Antibody Fv variants against a bacterial NifU C-terminal domain protein

A surface that mixes hydrophobic side chains with charges of both signs poses a chemical problem: a binder must cover the nonpolar groups without stranding the charged ones away from water or a partner. The target here, a bacterial NIF system FeS cluster assembly NifU C-terminal domain-containing protein, presents such a site across its helices and loops. All structures and outcomes below are computed predictions, and real binding may differ.

Target sequence: MSEAEKMIRVIIDTEIKPALAMDGGDIEFIKFEEGKVFVRLQGACKGCPGARMTLKMGVERRLREKIPEVTEVVAVA

Starting Fv: VH: EVQLVESGGGLVQPGGSLRLSCAASGFTFSDTKMNWVRQAPGKGLEWVSWINYDGSLIYYADSVKGRFTISRDNAKNSLSLQMNSLRDEDTAVYYCARAQREFLGYSMDVWGQGTTVTVSS VL: DIQMTQSPSSVSASVGDRVTITCRASQGIFSFLAWYQQKPGKAPKFLIYAADRLESGVPSRFSGSGSGTDFTLTISSLQPEDFATYYCLQVRQFPFTFGGGTKVEIK

A model of the two together, with the target as the first chain:
């Protein structure tokens, strides 16, 4: 597991998951490949209008701030 | 223009009830999470309550739990705070505030001007 | 509950001075911190979110820093319009809690 992937998992678990839990959602890390972080949205945020786009941009923004290897976050089904 | 306007404040005796309203305009209200925040005279800010975009999750400060009820009507672009069993310490200016529209945004980016609630014998 | 301890409670400074306000959380809040400015008789104004991100339209003389438990709001060159009370807010967990405020007075 690369150092970038370790950092991604830590940020998801410590910053992103807690923020999602406050409004009933969750996120699952799937993989990190070629600068892309693959995630799955779960819970209440899964069905919100525009939530998938907003989540992708919000999660992507948060990760890219701290992890230069991240270029994109991809939400999978 | 993004705007929040509170109403419904006034003078009420201890044990009484009052309903505050917050009218939203200039943005898609149903995509937002909303707060009530209060400020007693000469004091700091105190968070009161939060409601998510569809009302399925609600939280309260311990000081108001069981007495206050937050609700929203997305068809009317309105937020409400029903205040029951009012006490002297509930005297404050009450603000409604919009949470940032970003997914991870819980900070309050737009505030109304406030409405004053005075609880006095 | 997370307690937010803000210091100093007040500061007197001259126009052009660098002013630093601190906020300490009783437990880790990562970067889930906002700063607000409030002038007498007005609603709070949103300045900074995520500890160090400046809201659109806020003058660049304002900056935020910190993560975890210790946070700082800095005004690099105090202006007359910066007379106000400043509050931090944690949004890491419910209940959301404000700091006690810092009143900035212009000499």
């Amino acid at each position: 597991m690369s150092e970038a992937e370790k950092m991604i998992r830590v940020i998801i678990d410590t910053e992103i998951k807690p923020a999602l839990a406050m409004d009933g959602g969750d996120i699952e890390f799937i993989k990190f490949e070629e600068g892309k972080v693959f995630v799955r949205l779960q819970g209440a945020c899964k069905g919100c209008p525009g939530a998938r786009m907003t989540l992708k941009m919000g999660v992507e923004r948060r990760l890219r701030e701290k992890i230069p290897e991240v270029t994109e976050v991809v939400a999978v089904a | 223009e993004v705007q929040l306007v509170e109403s419904g404040g006034g003078l009420v005796q201890p044990g009484g009830s009052l309903r505050l309203s917050c009218a939203a305009s200039g943005f898609t209200f149903s995509d937002t999470k909303m707060n009530w925040v209060r400020q007693a005279p000469g004091k700091g800010l105190e968070w009161v309550s939060w409601i998510n975009y569809d009302g399925s999750l609600i939280y309260y400060a311990d000081s108001v739990k069981g007495r206050f009820t937050i609700s929203r009507d997305n068809a009317k672009n309105s937020l409400s705070l029903q205040m029951n069993s009012l006490r002297d310490e509930d005297t404050a200016v009450y603000y409604c505030a919009r949470a940032q529209r970003e997914f991870l945004g819980y900070s309050m980016d737009v505030w109304g001007q406030g409405t004053t609630v005075t609880v006095s014998s | 509950d997370i307690q937010m301890t803000q210091s100093p409670s007040s500061v007197s400074a001259s126009v052009g001075d660098r002013v630093t306000i601190t906020c300490r959380a009783s437990q880790g809040i990562f970067s889930f911190l906002a700063w607000y400015q409030q002038k007498p008789g007005k609603a709070p104004k949103f300045l900074i979110y995520a500890a160090d991100r400046l809201e659109s339209g806020v003058p660049s003389r304002f900056s935020g820093s910190g993560s975890g438990t210790d946070f700082t709001l800095t005004i690099s060159s105090l202006q007359p319009e910066d007379f106000a009370t400043y509050y931090c807010l944690q949004v890491r967990q419910f209940p959301f809690t404000f700091g006690g405020g810092t009143k900035v007075e212009i000499k």

Numbering runs sequentially along each chain and follows no antibody scheme. Binder residues carry the prefix VH or VL, and residues without one belong to the target. Each design is made from the running best, initially the starting Fv, and compared with it.

VL R92F, in CDR-L3, is predicted to bind more weakly than the starting Fv. Neither Fv can be placed reliably on the target, so contacts cannot explain the cost of trading a positive charge for an aromatic ring. The mutation is dropped.

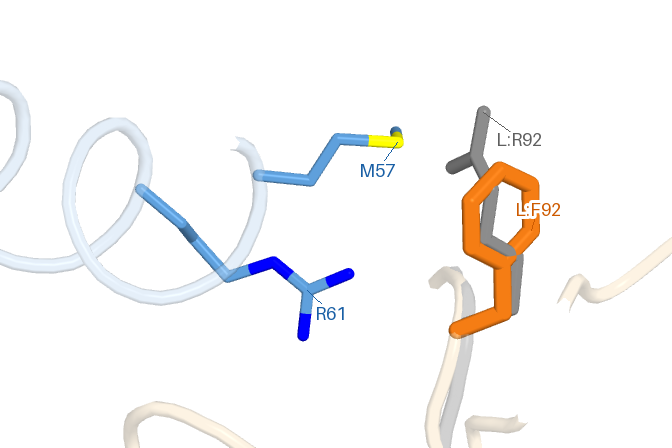
VL R92F is shown with target M57 and R61, the old binder laid onto the new pose, with the old side chain gray, the new one orange and target residues blue. Only one of the repeated predictions is pictured each time, with dashes for its possible hydrogen bonds; the text goes by what most predictions agree on, which may be fewer bonds.

VH L57I + VH F103L gives a predicted gain and becomes the running best. The complex now has a well-defined arrangement, in which VH I57 in CDR-H2 rests against target D23 and VH L103 in CDR-H3 lies against L20, T54 and L55. Both mutations alter shape while staying hydrophobic, and leucine plausibly suits that largely nonpolar patch, but this design cannot separate their contributions.

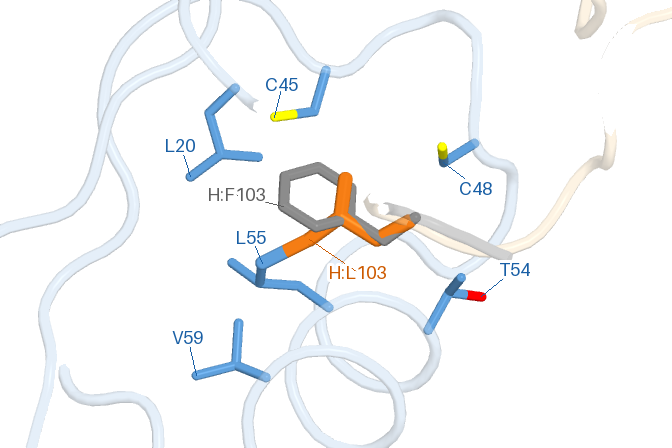
VH F103L is shown with target L20, C45, C48, T54, L55 and V59.

VH Y53F + VL F30W + VL Y49L + VL Q93D produces a large predicted loss and is discarded. Beforehand, VL F30 in CDR-L1 sits against T14 and E15, while the others make only glancing contact: VH Y53 with A44 and G47, framework VL Y49 with R61, and VL Q93 with M22. The variant has no dependable placement, so the cause remains unassigned.

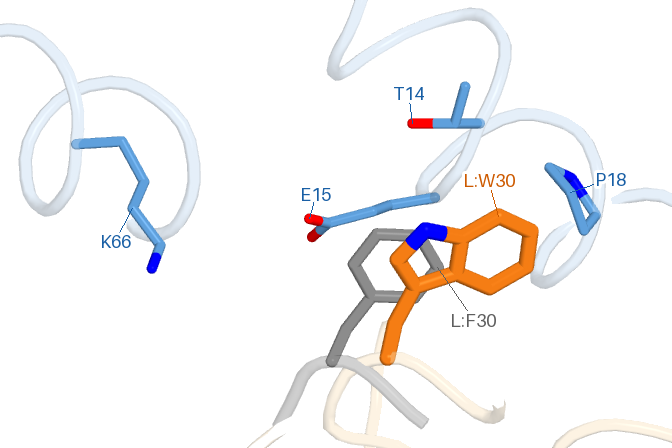
VL F30W is shown with target T14, E15, P18 and K66.

VH D31Y + VL Q93W underperforms in silico. In the running best, VH D31 in CDR-H1 lies against P49, and VL Q93 grazes M22. Bulky aromatics may be hard to accommodate at one or both positions, but the variant's docking is too uncertain to tell. Neither mutation is kept.

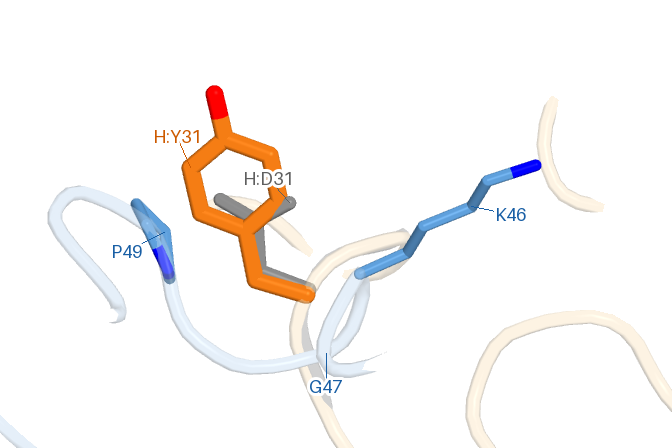
VH D31Y is shown with target K46, G47 and P49, the variant laid onto the earlier design's pose.

VH G105N, in CDR-H3, is predicted to bind more tightly and is carried forward. Glycine has no consistent target contact, whereas the asparagine forms a hydrogen bond to R62, a natural donor for an amide oxygen. Neighboring VH L104 also settles against R62, while VH E102 loses its salt bridge with R61. The new interactions appear to outweigh that loss.

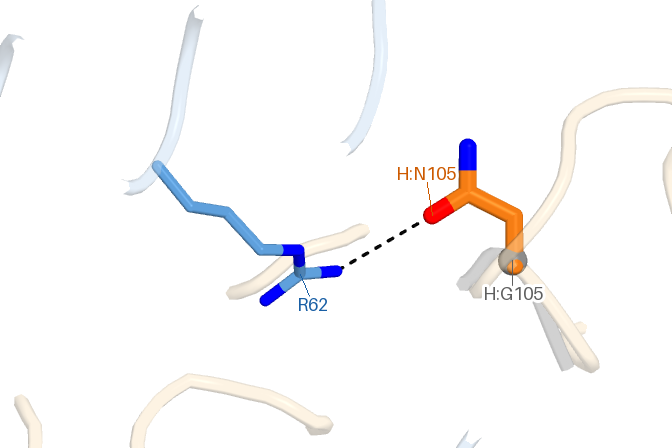
VH G105N is shown with target R62.

VH E102P + VL R92L + VL Q93S + VL F96W is predicted to bind far more weakly, leaving the running best unchanged. Among the replaced residues, VL R92 hydrogen-bonds to the T14 backbone, VL F96 presses against M22, and VH E102 and VL Q93 lightly touch T54 and M22, respectively. Proline could distort CDR-H3 and tryptophan could crowd M22, but without a credible model of the new complex these remain guesses.

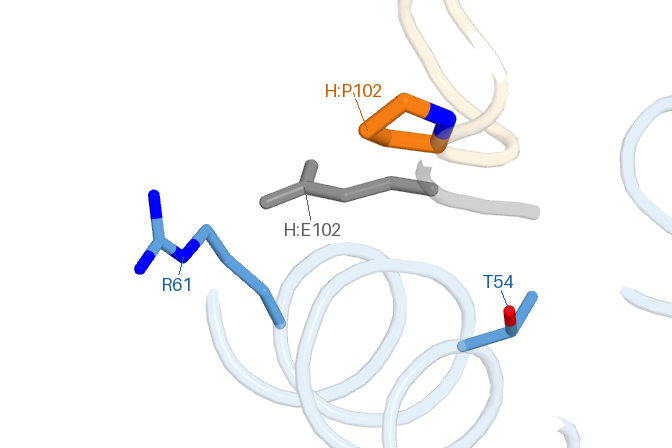
VH E102P is shown with target T54 and R61.

VH Y53W + VL S31D + VL R53Y + VL R92Q outperforms the running best in silico, and all four mutations are kept. In CDR-L1, VL D31 replaces the serine's hydrogen bond to R62 with a salt bridge, although it lies near the acidic E15 and E65. In CDR-L2, VL Y53 preserves contact with R61 while removing a positive charge beside it.

The other two mutations give up contacts. VH W53 only skims D23 and A44 where tyrosine lay against C48, and VL Q92 exchanges a hydrogen bond to the T14 backbone for a light touch on M22. Better charge matching around R61 and R62 is a reasonable explanation for the gain, though no single mutation can be credited.

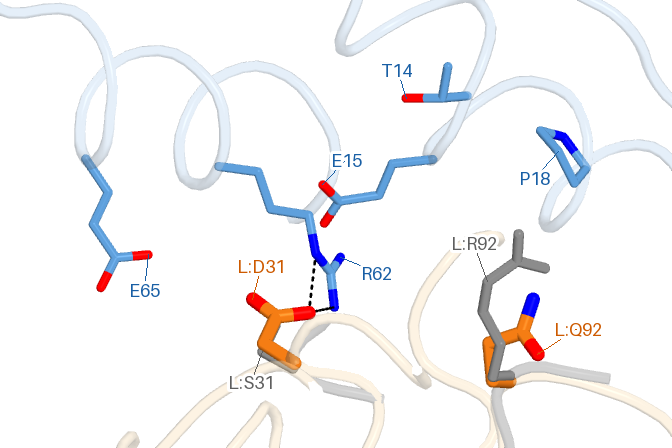
VL S31D and VL R92Q are shown with target T14, E15, P18, R62 and E65.

The reversion VL Q92R leaves predicted binding about the same, so glutamine stays. Arginine hydrogen-bonds to the backbone of T14 and E15, where glutamine merely brushes M22. Those bonds may only repay the cost of ordering and desolvating a long, charged side chain. The result also suggests that VL R92Q contributes little to the preceding gain.

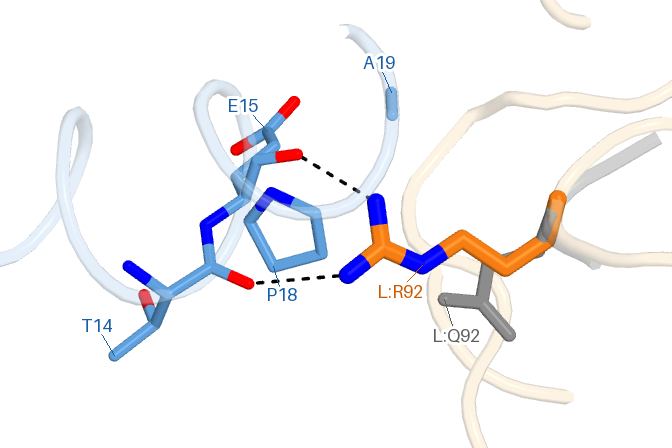
VL Q92R is shown with target T14, E15, P18 and A19.

VL F32H, in CDR-L1, brings a predicted loss and is not retained. Phenylalanine lies across E15, A19 and R62, while histidine scarcely reaches the first two and loses R62. An unfavorable approach between VL D52 and E65 disappears, evidently without compensating. The larger, less polar ring seems better able to cover this helical surface.

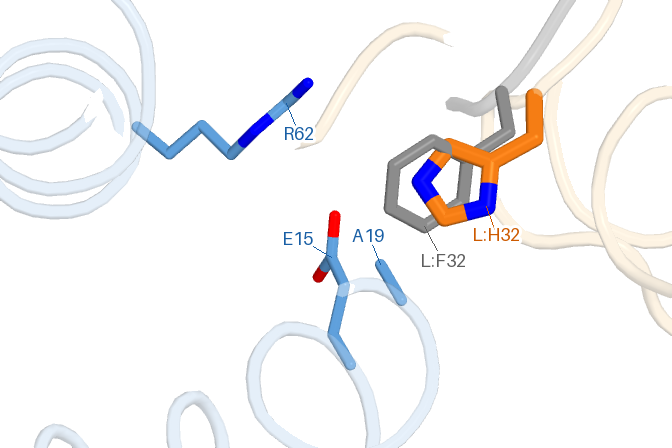
VL F32H is shown with target E15, A19 and R62.

VH E102D + VH N105R + VL D31E + VL F32L underperforms by a wide margin in silico and is set aside. VH D102 has only marginal contact with T54, M57 and G58, where glutamate rested on M57. VH R105 replaces the asparagine's by now faint contact with R62 with a positive charge near R61. Neither VL E31 nor VL L32 holds a stable contact, so the salt bridge to R62 and the aromatic cover over E15, A19 and R62 are both gone. Repulsion and lost contact probably combine, in unknown proportions.

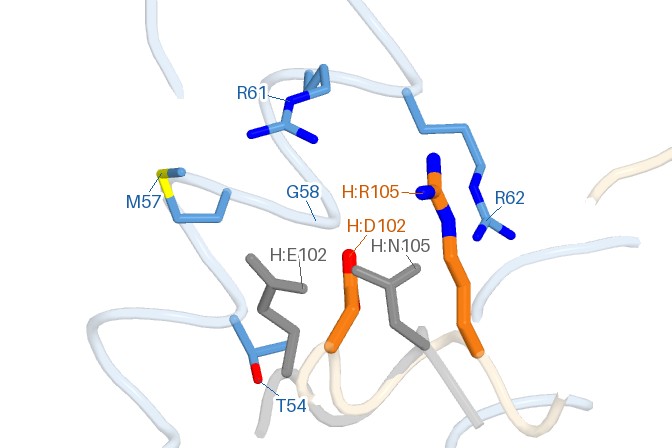
VH E102D and VH N105R are shown with target T54, M57, G58, R61 and R62.

With VL A50K, in CDR-L2, the Fv is predicted to bind more weakly, and alanine stays. The small side chain just reaches R62. Lysine makes a salt bridge with E65 but also brings its charge close to R61. Elsewhere, VH K33 gains contact with D23 and VL D52 no longer approaches E65, but VH E102 leaves M57 and VL F32 leaves E15. The salt bridge apparently cannot offset the repulsion and disturbed packing.

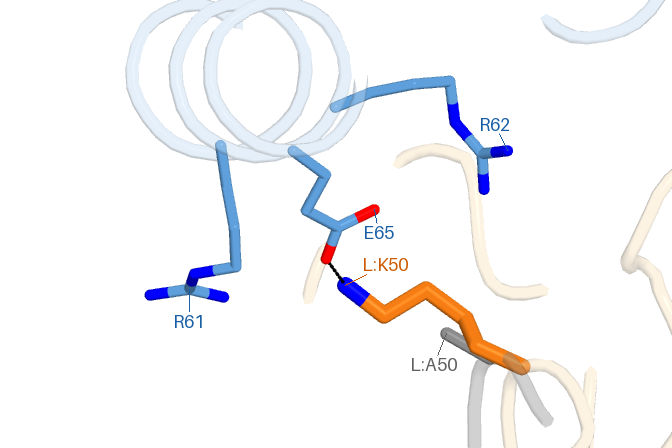
VL A50K is shown with target R61, R62 and E65.

The reversion VH L103F is neutral in silico, and leucine is retained. Both side chains contact L20, C45 and T54; phenylalanine gives up C48 and adds a backbone hydrogen bond to T54. Among the accompanying shifts, VH Y106 gains a hydrogen bond to D23 and VH E102 loses M57. The patch seems to accept either hydrophobic residue. This hints that VH L57I matters in the earlier paired gain, although the surrounding sequence has since changed.

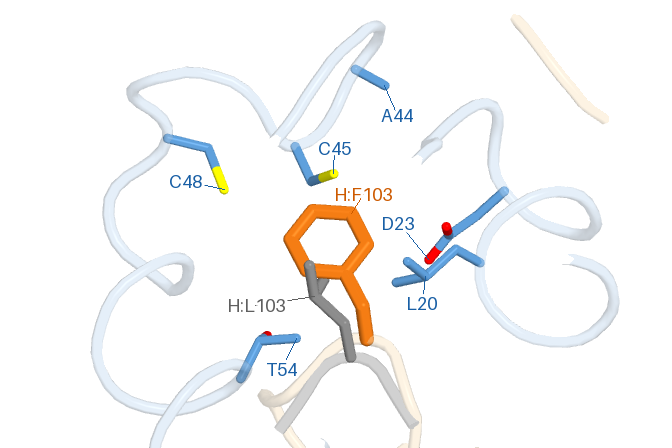
VH L103F is shown with target L20, D23, A44, C45, C48 and T54.

VH N105D yields a predicted gain and becomes the running best. Asparagine only grazes R62 and aspartate has no persistent target contact, so direct contacts do not explain the result. Elsewhere, VH Y59 gains a hydrogen bond to the M22 backbone and VH L104 trades A19 for T54, while VH E102 loses M57 and VH L103 loses L20. Longer-range attraction to R61 and R62 is one possible cause, consistent with the poor showing of the design carrying arginine here.

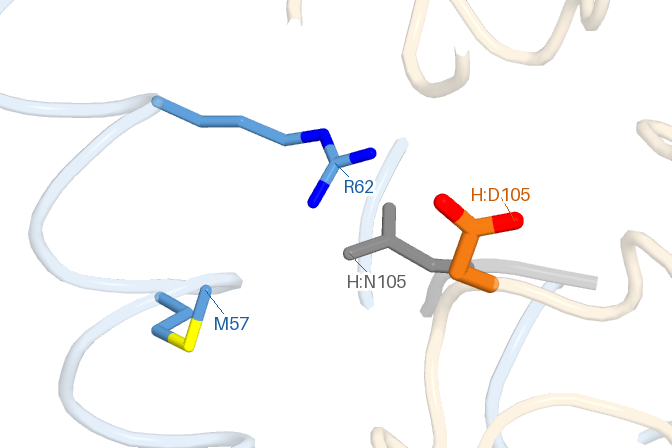
VH N105D is shown with target M57 and R62.

VL F30D is predicted to bind far more weakly and is rejected. Phenylalanine covers T14 and E15, whereas aspartate keeps only E15 and sets a negative charge beside it. VL F32 also loses E15, and new contacts from VH L104 to R62 and VH Y106 to D23 do not rescue the design. Lost aromatic packing together with charge repulsion is the likely explanation.

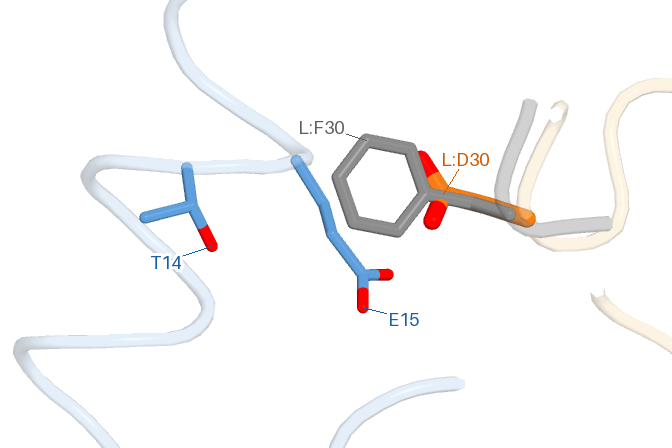
VL F30D is shown with target T14 and E15.

VH E102L, in CDR-H3, underperforms in silico, so glutamate remains. Glutamate now lies along M53 and T54, while leucine hardly meets T54. The hydrogen bonds from VH Y59 and VH Y106 to the backbones of M22 and D23, respectively, also disappear, as does the contact of VH L104 with T54. The branched, nonpolar replacement may seat the loop less well, despite the nearby methionine.

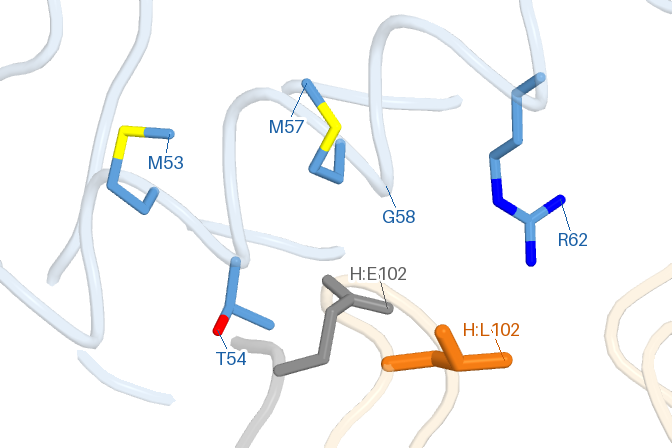
VH E102L is shown with target M53, T54, M57, G58 and R62.

VH Y59F, in CDR-H2, makes no appreciable difference to predicted binding, and tyrosine is kept. Removing the hydroxyl eliminates the hydrogen bond to the M22 backbone and leaves only slight contact with that residue. The bond seems to add little, perhaps because water can satisfy the same backbone group.

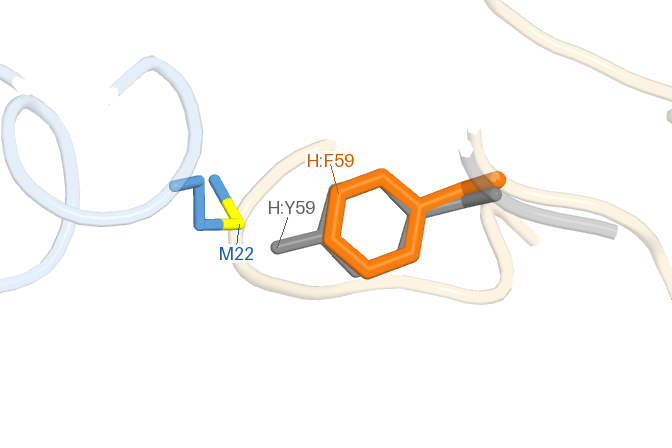
VH Y59F is shown with target M22.

The best design overall carries VH Y53W + VH L57I + VH F103L + VH G105D + VL S31D + VL R53Y + VL R92Q. It is predicted to bind far more tightly than the starting Fv, and its interface is modelled with confidence.

Final Fv: VH: EVQLVESGGGLVQPGGSLRLSCAASGFTFSDTKMNWVRQAPGKGLEWVSWINWDGSIIYYADSVKGRFTISRDNAKNSLSLQMNSLRDEDTAVYYCARAQRELLDYSMDVWGQGTTVTVSS VL: DIQMTQSPSSVSASVGDRVTITCRASQGIFDFLAWYQQKPGKAPKFLIYAADYLESGVPSRFSGSGSGTDFTLTISSLQPEDFATYYCLQVQQFPFTFGGGTKVEIK

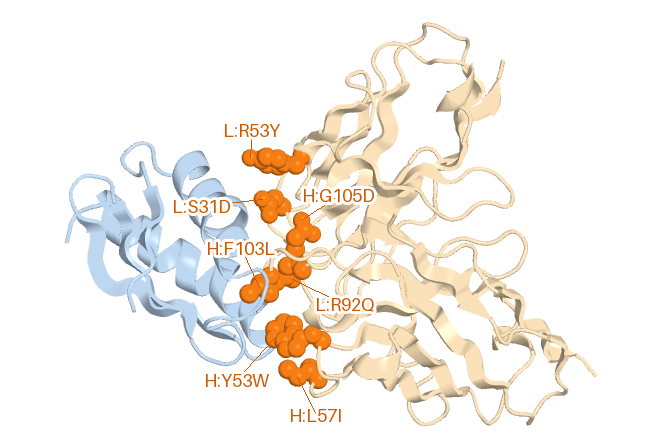
The whole final complex is shown with the target pale blue, the binder pale orange and the side chains that differ from the start as orange spheres.

Against this target, the predictions favor a hydrophobic CDR-H3 tip flanked by aromatic and polar contacts. VH L103 covers C45, C48, G50 and T54, with phenylalanine a comparable option where tested, and VH L104 meets I16, L20, T54 and G58. Target D23 takes a salt bridge from VH K33 and a hydrogen bond from VH N52, and is surrounded by VH W50, VH W53 and VH I57. VH Y106 and VL F94 rest on M22. Many of these positions are never varied alone, so their roles are inferred from the modelled structure.

Single mutations give firmer support for phenylalanine at VL 30 and VL 32 over the helix bearing E15, glutamate over leucine at VH 102, and aspartate over asparagine, and asparagine over glycine, at VH 105. Near R61 and R62, the predictions favor acidic or neutral residues, such as VL D31, VL Y53 and the small VL A50. They disfavor positive charge beside R61 and the replacement of either CDR-L1 phenylalanine with a smaller, more polar residue, above all an acid next to E15. An added hydrogen bond or salt bridge does not by itself ensure a predicted gain, so it is best sought where neighboring charges are compatible and existing packing is preserved.